Mutating a minibinder against a DUF6318 domain-containing protein

The target was a DUF6318 domain-containing protein from Geodermatophilaceae.

Target sequence: MTRRWSLRLLACLGAGALVLTGCSEKQEASDALPSSSSAAPTEDELPPLGPEDMPMPEEARTQDAAGAEAFVRYYIDLINRTSTVMDAKPLRDLSDGCRDCDRIATNTEADGAAGHSYRGGEIEIASFPAPLLKESTASIALRINQAPLSVVDAAGQSIDGGSDAYTDLPAGIGLAWDASRSTWLMTDFTVG

Starting binder sequence: SIDEEIKELKKLLKEKEGLDVSEVSNEQFEIYLDAFIIPFSKYGMDPDDFLKLFAKFLRRFLGV

The predicted pose of the binder on its target:
């Protein structure tokens, strides 16, 4: 029984090893809080995360299995966002030591700098078994589909680097909870 | 059968690599196995190397 062959998320499996390893901010924000306190306190809101056009939903901000699932769905939406906005910063900001996340981000940045953009390539989740949760980590195994991807140049012409559609690709995801920002971070993302 | 193969592979991981994956459902385990195998199908691999590398792959996601 033959599975689908190569991994082609956004056709971002460029050459070379990723060099970025675990380079997130090490400084904890030391703000106990900025509160306006003369009236009713309003500091029950978390600082927003994610880009302004696609903010992280509150459902992803809980340290439990439901939050882990919501975060993974959101991260996939951020990957898909690169089909309309060649901005990979959120992928880096919401990962820590995730080599394949960094590879996707680096390839998106390189394509954007070259004046290229993406058409298609949307990833959808085909199945999502319950996460395996530990104290500060979550382990996810899921299956995804990806629409055909084209890379287009500034004139809108297809160029090399696209891929055919993929169905039912297996993927492994590792998450770690970042208490300082009250969010999950991608630590591993492997698609078969 | 696939379920029998998964049972045997889980047993070997515990016996040979010290990795207990009993809390991983068979559905999750199959997805991890597929994610691992597809990249390696091109290379051919000694069975002992397969088990070590698969255990290393699983440890990344299970946090052990």
């Amino acid at each position: 029984m033959t599975r689908r062959w190569s991994l082609r998320l956004l056709a971002c499996l460029g050459a070379g090893a990723l060099v970025l390893t675990g380079c997130s901010e090490k400084q904890e924000a030391s703000d106990a809080l900025p509160s306006s306190s003369s009236a009713a306190p309003t500091e029950d809101e978390l600082p927003p995360l994610g880009p302004e056009d696609m903010p992280m939903p509150e459902e992803a901000r809980t340290q439990d299995a439901a939050g882990a699932e919501a975060f993974v769905r959101y991260y996939i939406d951020l990957i898909n966002r690169t089909s309309t906005v060649m901005d990979a910063k959120p992928l880096r900001d919401l990962s820590d030591g995730c080599r394949d996340c960094d590879r996707i981000a680096t390839n998106t940045e390189a394509d954007g700098a070259a004046g290229h953009s993406y058409r298609g390539g949307e990833i959808e989740i085909a199945s999502f078994p319950a996460p395996l949760l530990k104290e500060s980590t979550a382990s996810i195994a899921l299956r995804i589909n990806q629409a055909p991807l084209s890379v287009v140049d500034a004139a809108g012409q297809s160029i090399d680097g696209g891929s055919d559609a993929y169905t039912d690709l297996p993927a492994g995801i590792g998450l770690a909870w970042d208490a300082s920002r009250s969010t999950w971070l991608m630590t591993d993302f492997t698609v078969g | 059968s696939i379920d029998e193969e998964i049972k045997e592979l889980k047993k070997l991981l515990k016996e040979k690599e010290g990795l207990d994956v009993s809390e991983v459902s068979n559905e999750q385990f199959e997805i991890y196995l597929d994610a691992f195998i597809i990249p390696f199908s091109k290379y051919g691999m000694d069975p002992d190397d397969f088990l070590k590398l698969f255990a290393k792959f699983l440890r990344r996601f299970l946090g052990v």

All structures and effects on binding described here are computed predictions, plausible but not measured.

Round 1. The double mutation Y32M+D34Y was expected to reduce affinity relative to the starting design. Both positions lay in the binder's second helix, where Y32 had hydrogen-bonded to the backbone of target I140 and rested against A141 and G172. Binder D34 had formed a salt bridge with target R143 and touched P170. The variant could not be placed reliably, perhaps because methionine lacks the ring and hydroxyl of Y32, while tyrosine lacks the charge of D34.

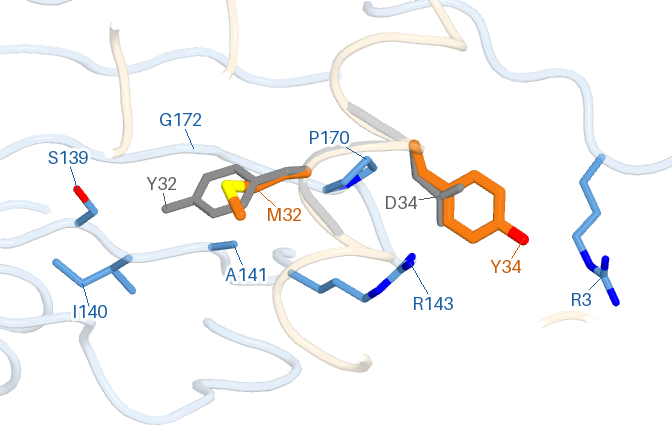
Binder mutations Y32M+D34Y near target I140, A141, R143 and P170, with old side chains in gray, new ones in orange and target residues in blue. In every panel, a dashed line is a polar contact in that particular model; the discussion ignores those that don't recur across predictions.

Round 2. With D34P+I38T, the binder underperformed the starting design in silico. No dependable binding mode emerged. Besides giving up the salt bridge to target R143, proline may have distorted the second helix. Threonine also offered less hydrophobic surface than binder I38, which had leaned on target W5, P170 and G192.

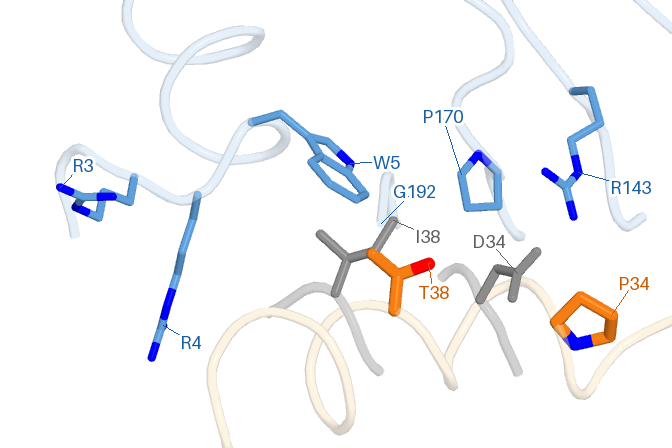
Binder mutations D34P+I38T with target W5, R143, P170 and G192.

Round 3. The single mutant L62H was predicted to bind more weakly. Binder L62, in the third helix, had only grazed target L132, K134 and S139, and the mutant's position on the target was uncertain. Such light contacts did not explain the loss.

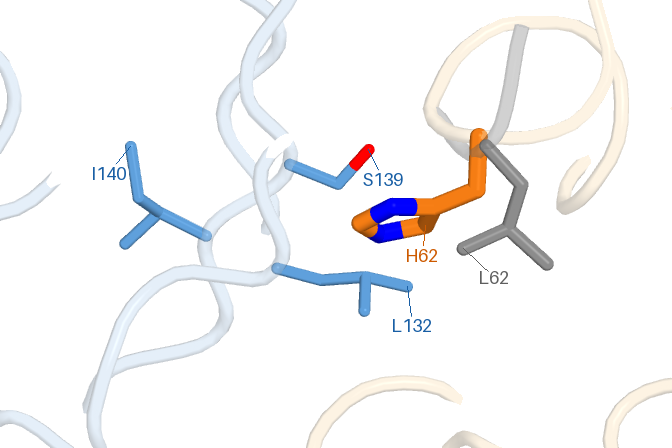
Binder mutation L62H, overlaid on the earlier pose, beside target L132, S139 and I140.

Round 4. Combining Q28V+I31Y+F57T lowered the expected affinity. Binder Q28 had hydrogen-bonded to the backbone of target A130, which a valine side chain cannot do. Binder I31 had nestled among target P129, A141, L142, R143 and P170, where tyrosine may have been too bulky, while binder F57 had merely brushed target T190. The variant had no trustworthy pose, and no one mutation could be blamed.

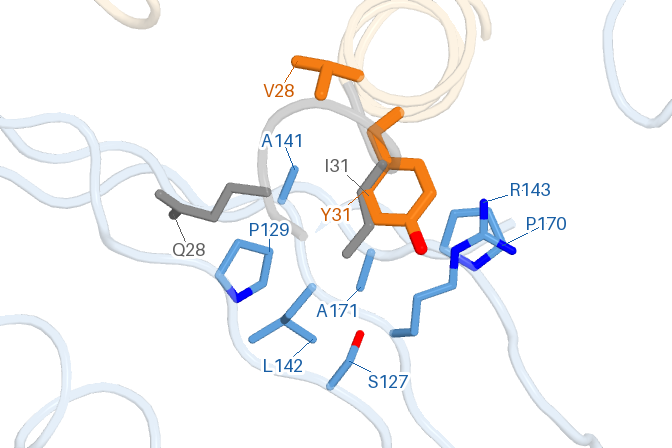
Binder mutations Q28V+I31Y among target P129, A141, L142, R143 and P170.

Round 5. I31E+R60N underperformed in silico. The pair put a carboxylate into the largely nonpolar surroundings of binder I31 and removed the salt bridge between binder R60 and target D188. Stripping water from a charged group is costly, so the glutamate was a plausible cause, although the modelled complex was too uncertain to show this.

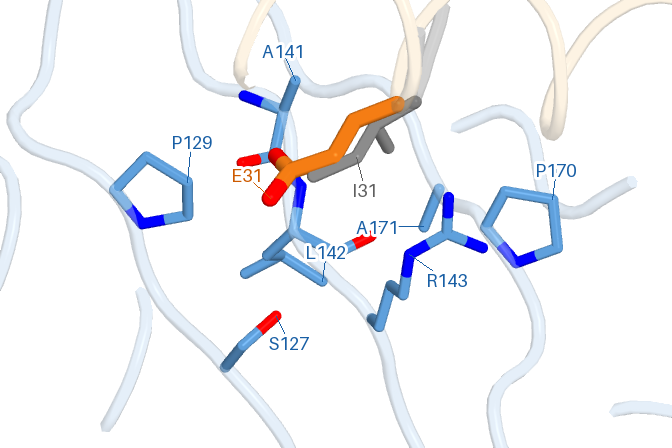
Binder mutation I31E, superimposed on the earlier pose, with target P129, A141, R143 and P170.

Round 6. Weaker binding was predicted for Q28L+E30W+I31W. Binder E30 had made only glancing contact with target R143, but Q28 and I31 had both been closely engaged. Leucine could not keep the side-chain hydrogen bond to target A130, and tryptophan may have overfilled the space held by isoleucine. Despite the added hydrophobic bulk, no convincing complex formed in the model.

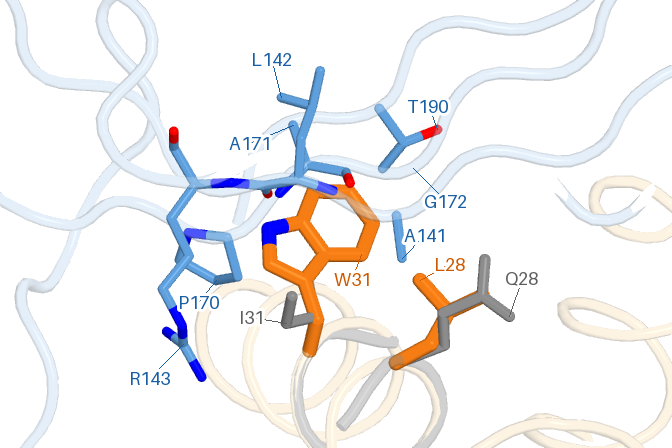
Binder mutations Q28L+I31W, laid over the earlier pose, near target A141, L142, R143 and P170.

Round 7. Q28M+F61R was expected to reduce affinity. Binder F61 had laid its ring against target G172, I173 and D188 while its backbone hydrogen-bonded to target S139. Arginine might in principle have paired with D188, but the variant found no well-defined position. Losing the aromatic packing, the polar contact of binder Q28, or both could account for the result.

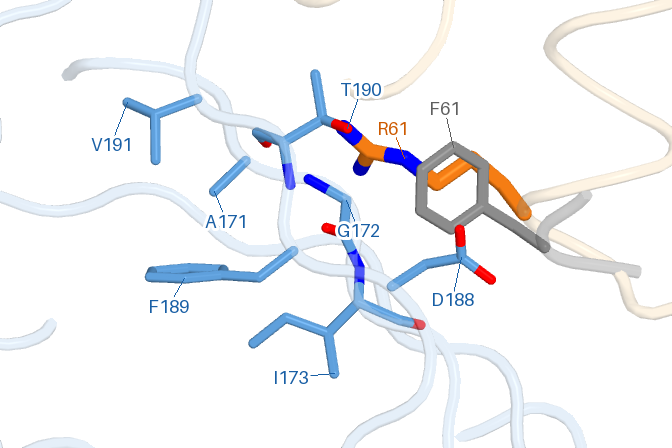
Binder mutation F61R, placed on the earlier pose, with target G172, I173, D188 and T190.

Round 8. The triple mutant Q28R+R60K+L62R was predicted to bind more weakly, so the starting sequence remained the best design so far. Lysine kept the positive charge facing target D188, whereas the arginines brought long, charged side chains to positions that had met target A130 and A141 or skimmed L132 and K134. Crowding or repulsion was conceivable, but there was no reliable structure to inspect.

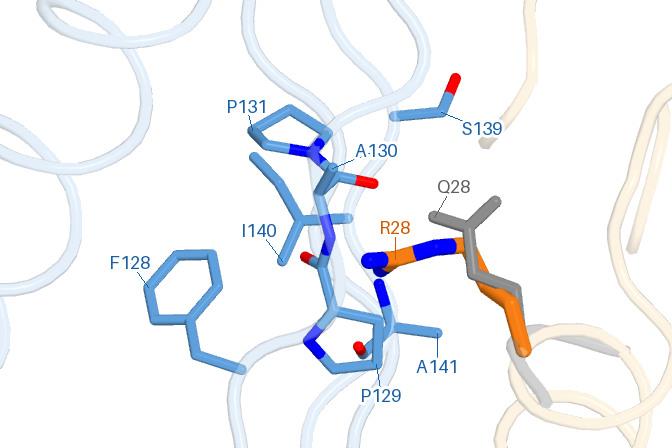
Binder mutation Q28R, overlaid on the earlier pose, near target P129, A130, S139 and A141.

Round 9. I38R was expected to enhance affinity greatly and was carried forward. Like isoleucine, the arginine lay against target P170 and G192, but it left W5 and hydrogen-bonded to the backbone of target D168. The binder shifted, so that its E30 formed a salt bridge with target R143 and its F61 reached target T190. Arginine's long aliphatic stem and polar tip, together with the new pose, apparently outweighed the nearby positive charges of target R3 and R143.

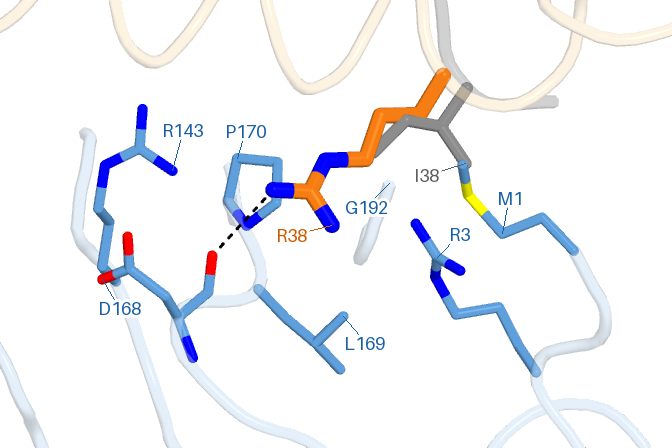
Binder mutation I38R with target R3, R143, D168, P170 and G192.

Round 10. Adding Y32W+P39R gave a binder predicted to bind more tightly, which became the best design so far. Binder W32 kept the hydrogen bond to the backbone of target I140 and the packing against I140 and A141, while exchanging G172 for S139. Binder P39 had no consistent partner in the preceding design, whereas R39 formed a salt bridge with target D100, hydrogen-bonded to the V191 backbone and rested on T190, though near the positive R103. As the pose moved, binder R38 lost its bond to target D168. The contributions of the two mutations could not be separated.

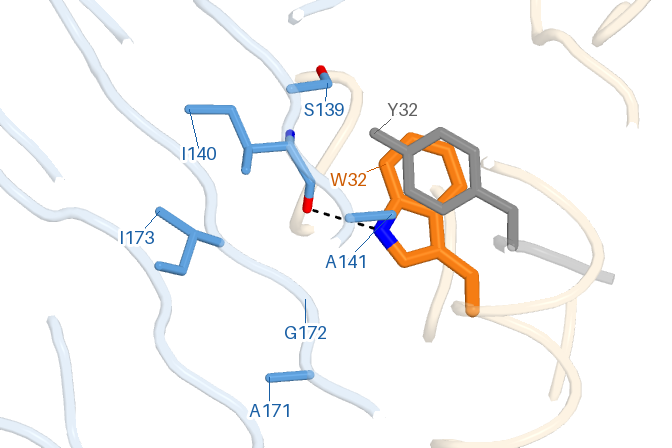
Binder mutation Y32W beside target S139, I140, A141 and G172.

Round 11. A35F left the predicted affinity about the same and was not kept. Binder A35 had touched only target P170, while phenylalanine also reached A171, G172, T190, V191 and G192. In the adjusted pose, binder R38 regained its bond to target D168, but binder W32 lost its bond to target I140 and binder D34 slipped off target P170. Gains and losses may have cancelled, a reminder to look beyond the mutated residue.

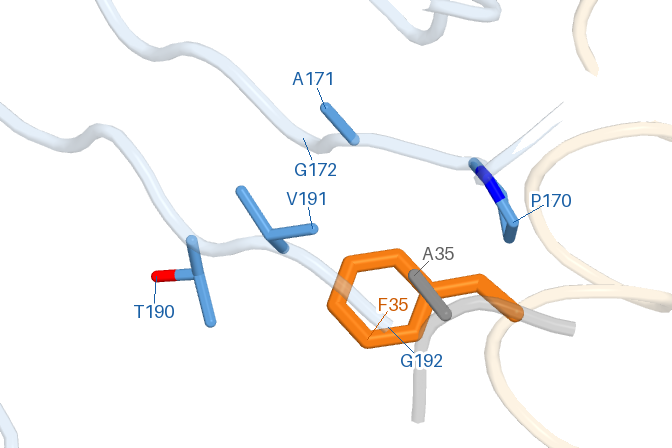
Binder mutation A35F with target P170, A171, G172, T190, V191 and G192.

Round 12. I31E+L33M underperformed the best design so far by a wide margin in silico. Binder L33 had made no lasting contact, whereas I31 still occupied the patch around target P129, A141 and P170. The variant could not be positioned with confidence. As in round 5, a charge on this patch was the likelier culprit, although I31E was never tested alone.

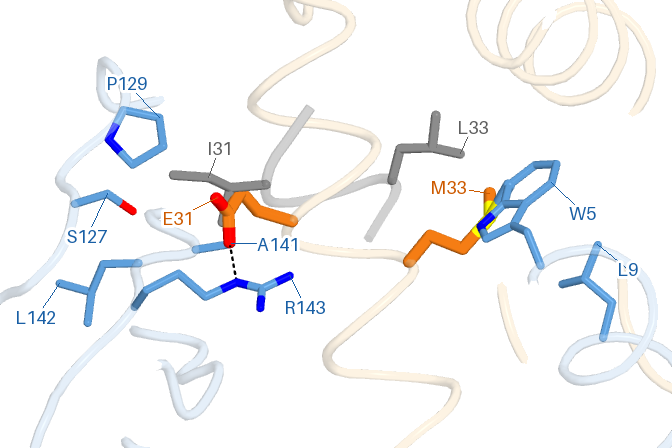
Binder mutations I31E+L33M with target W5, L9, P129, A141 and R143.

Round 13. W32F+R39K performed on a par with the best design so far in silico and was set aside. In a shifted pose, binder F32 lay against target I140, A141 and G172 without a hydrogen bond. Binder K39 retained only the contact with target T190, losing those with D100 and V191. The lost polar contacts therefore seemed dispensable, and an aromatic ring at 32 with a long, positive side chain at 39 may have sufficed.

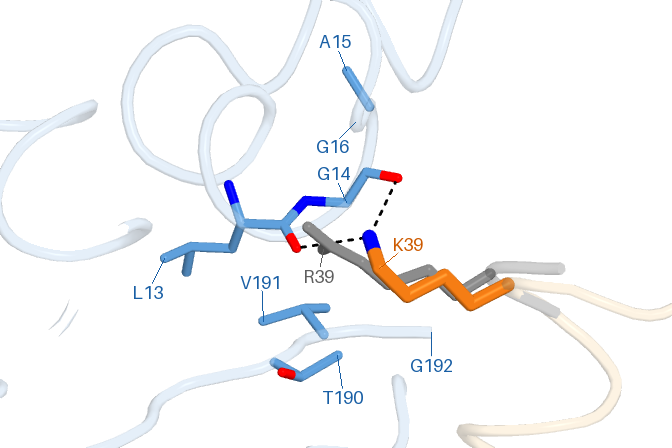
Binder mutation R39K near target L13, T190, V191 and G192.

Round 14. No appreciable change in affinity was expected from E5D, and it was not retained. The position lay in the binder's first helix, where neither glutamate nor the shorter aspartate engaged the target consistently. The pose moved nonetheless, so movement alone was a poor guide to the outcome.

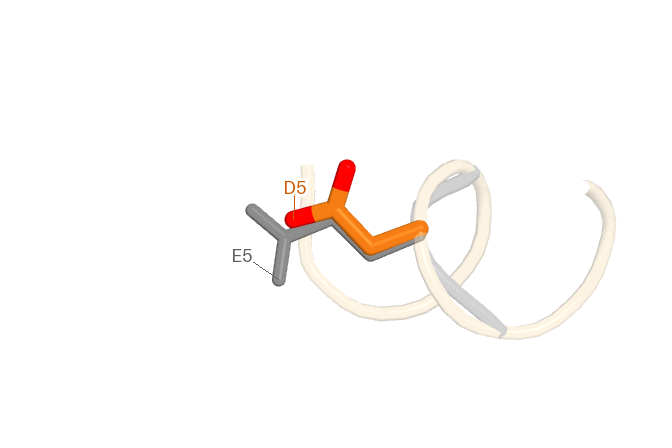
Binder mutation E5D, with the old binder laid onto the new pose and no target residue close enough to draw.

Round 15. R39D was predicted to bind far more weakly and was discarded. The aspartate lost the arginine's contacts with target D100, T190 and V191 and only brushed L13. As the binder moved, its W32 lost the hydrogen bond to target I140 and its F57 came away from target T190. Since lysine had been tolerated without the salt bridge, the likelier problem was a short, negative side chain that packed poorly on T190 and may have been repelled by D100.

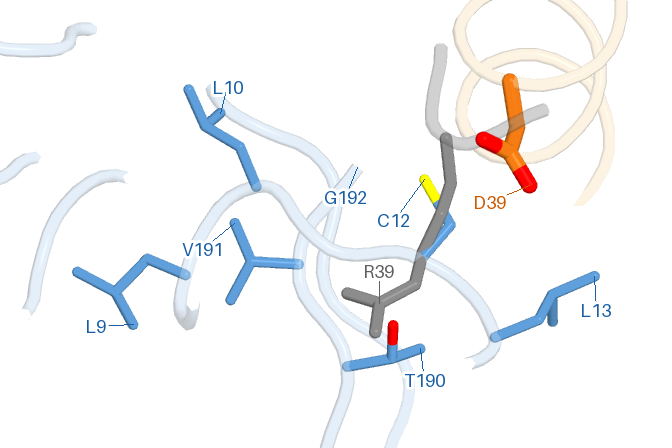
Binder mutation R39D with target L9, L13, T190 and V191.

Round 16. S41A+R60K+F61I outperformed the best design so far in silico and was adopted. Binder S41, in a loop, had skimmed target W5, and alanine made no regular contact. Binder K60 stayed against target D188 without the salt bridge. Binder I61 kept the backbone hydrogen bond to target S139 and the contact with G172, but gave up I173, D188 and T190. In the new pose, binder F40 met target T190 and binder I31 left target L142. These changes, mostly losses, did not readily explain the gain, and none of the mutations was tested alone.

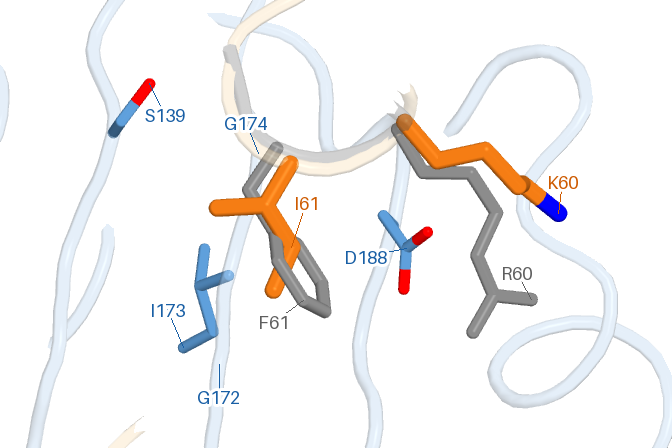
Binder mutations R60K+F61I, with the old binder laid onto the new pose, near target S139, G172, I173 and D188.

The best design overall carried Y32W+I38R+P39R+S41A+R60K+F61I and was predicted to bind far more tightly than the starting design.

Final binder sequence: SIDEEIKELKKLLKEKEGLDVSEVSNEQFEIWLDAFIRRFAKYGMDPDDFLKLFAKFLRKILGV

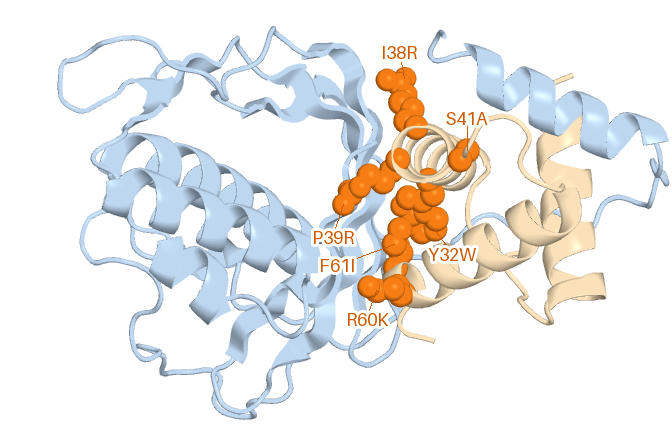
The whole final complex, with the target in pale blue, the binder in pale orange and side chains that differ from the start as orange spheres.

For this target, the predictions favored an interface carried mainly by the binder's second helix. They favored a compact hydrophobic I31 against target P129, A141 and P170, and an aromatic residue at 32 over target I140 and A141. Arginine at binder position 38, beside target P170 and G192, gave the only gain traced to a single mutation, and position 39 suited a long, positive side chain reaching target T190. Around this core, the best design kept Q28 bonded to the backbone of target A130 and S139, E30 and D34 paired with target R143, and E23 paired with target K134. Position 35 accepted alanine or phenylalanine. In the third helix, a positive residue at 60 near target D188 and a hydrophobic one at 61 over target G172 were present in every favored design.

The predictions argued most strongly against aspartate at 39, and also against histidine at 62. Variants with an acidic or bulky aromatic residue at 31, or with Q28 or D34 replaced, were disfavored too, although those mutations always came with others.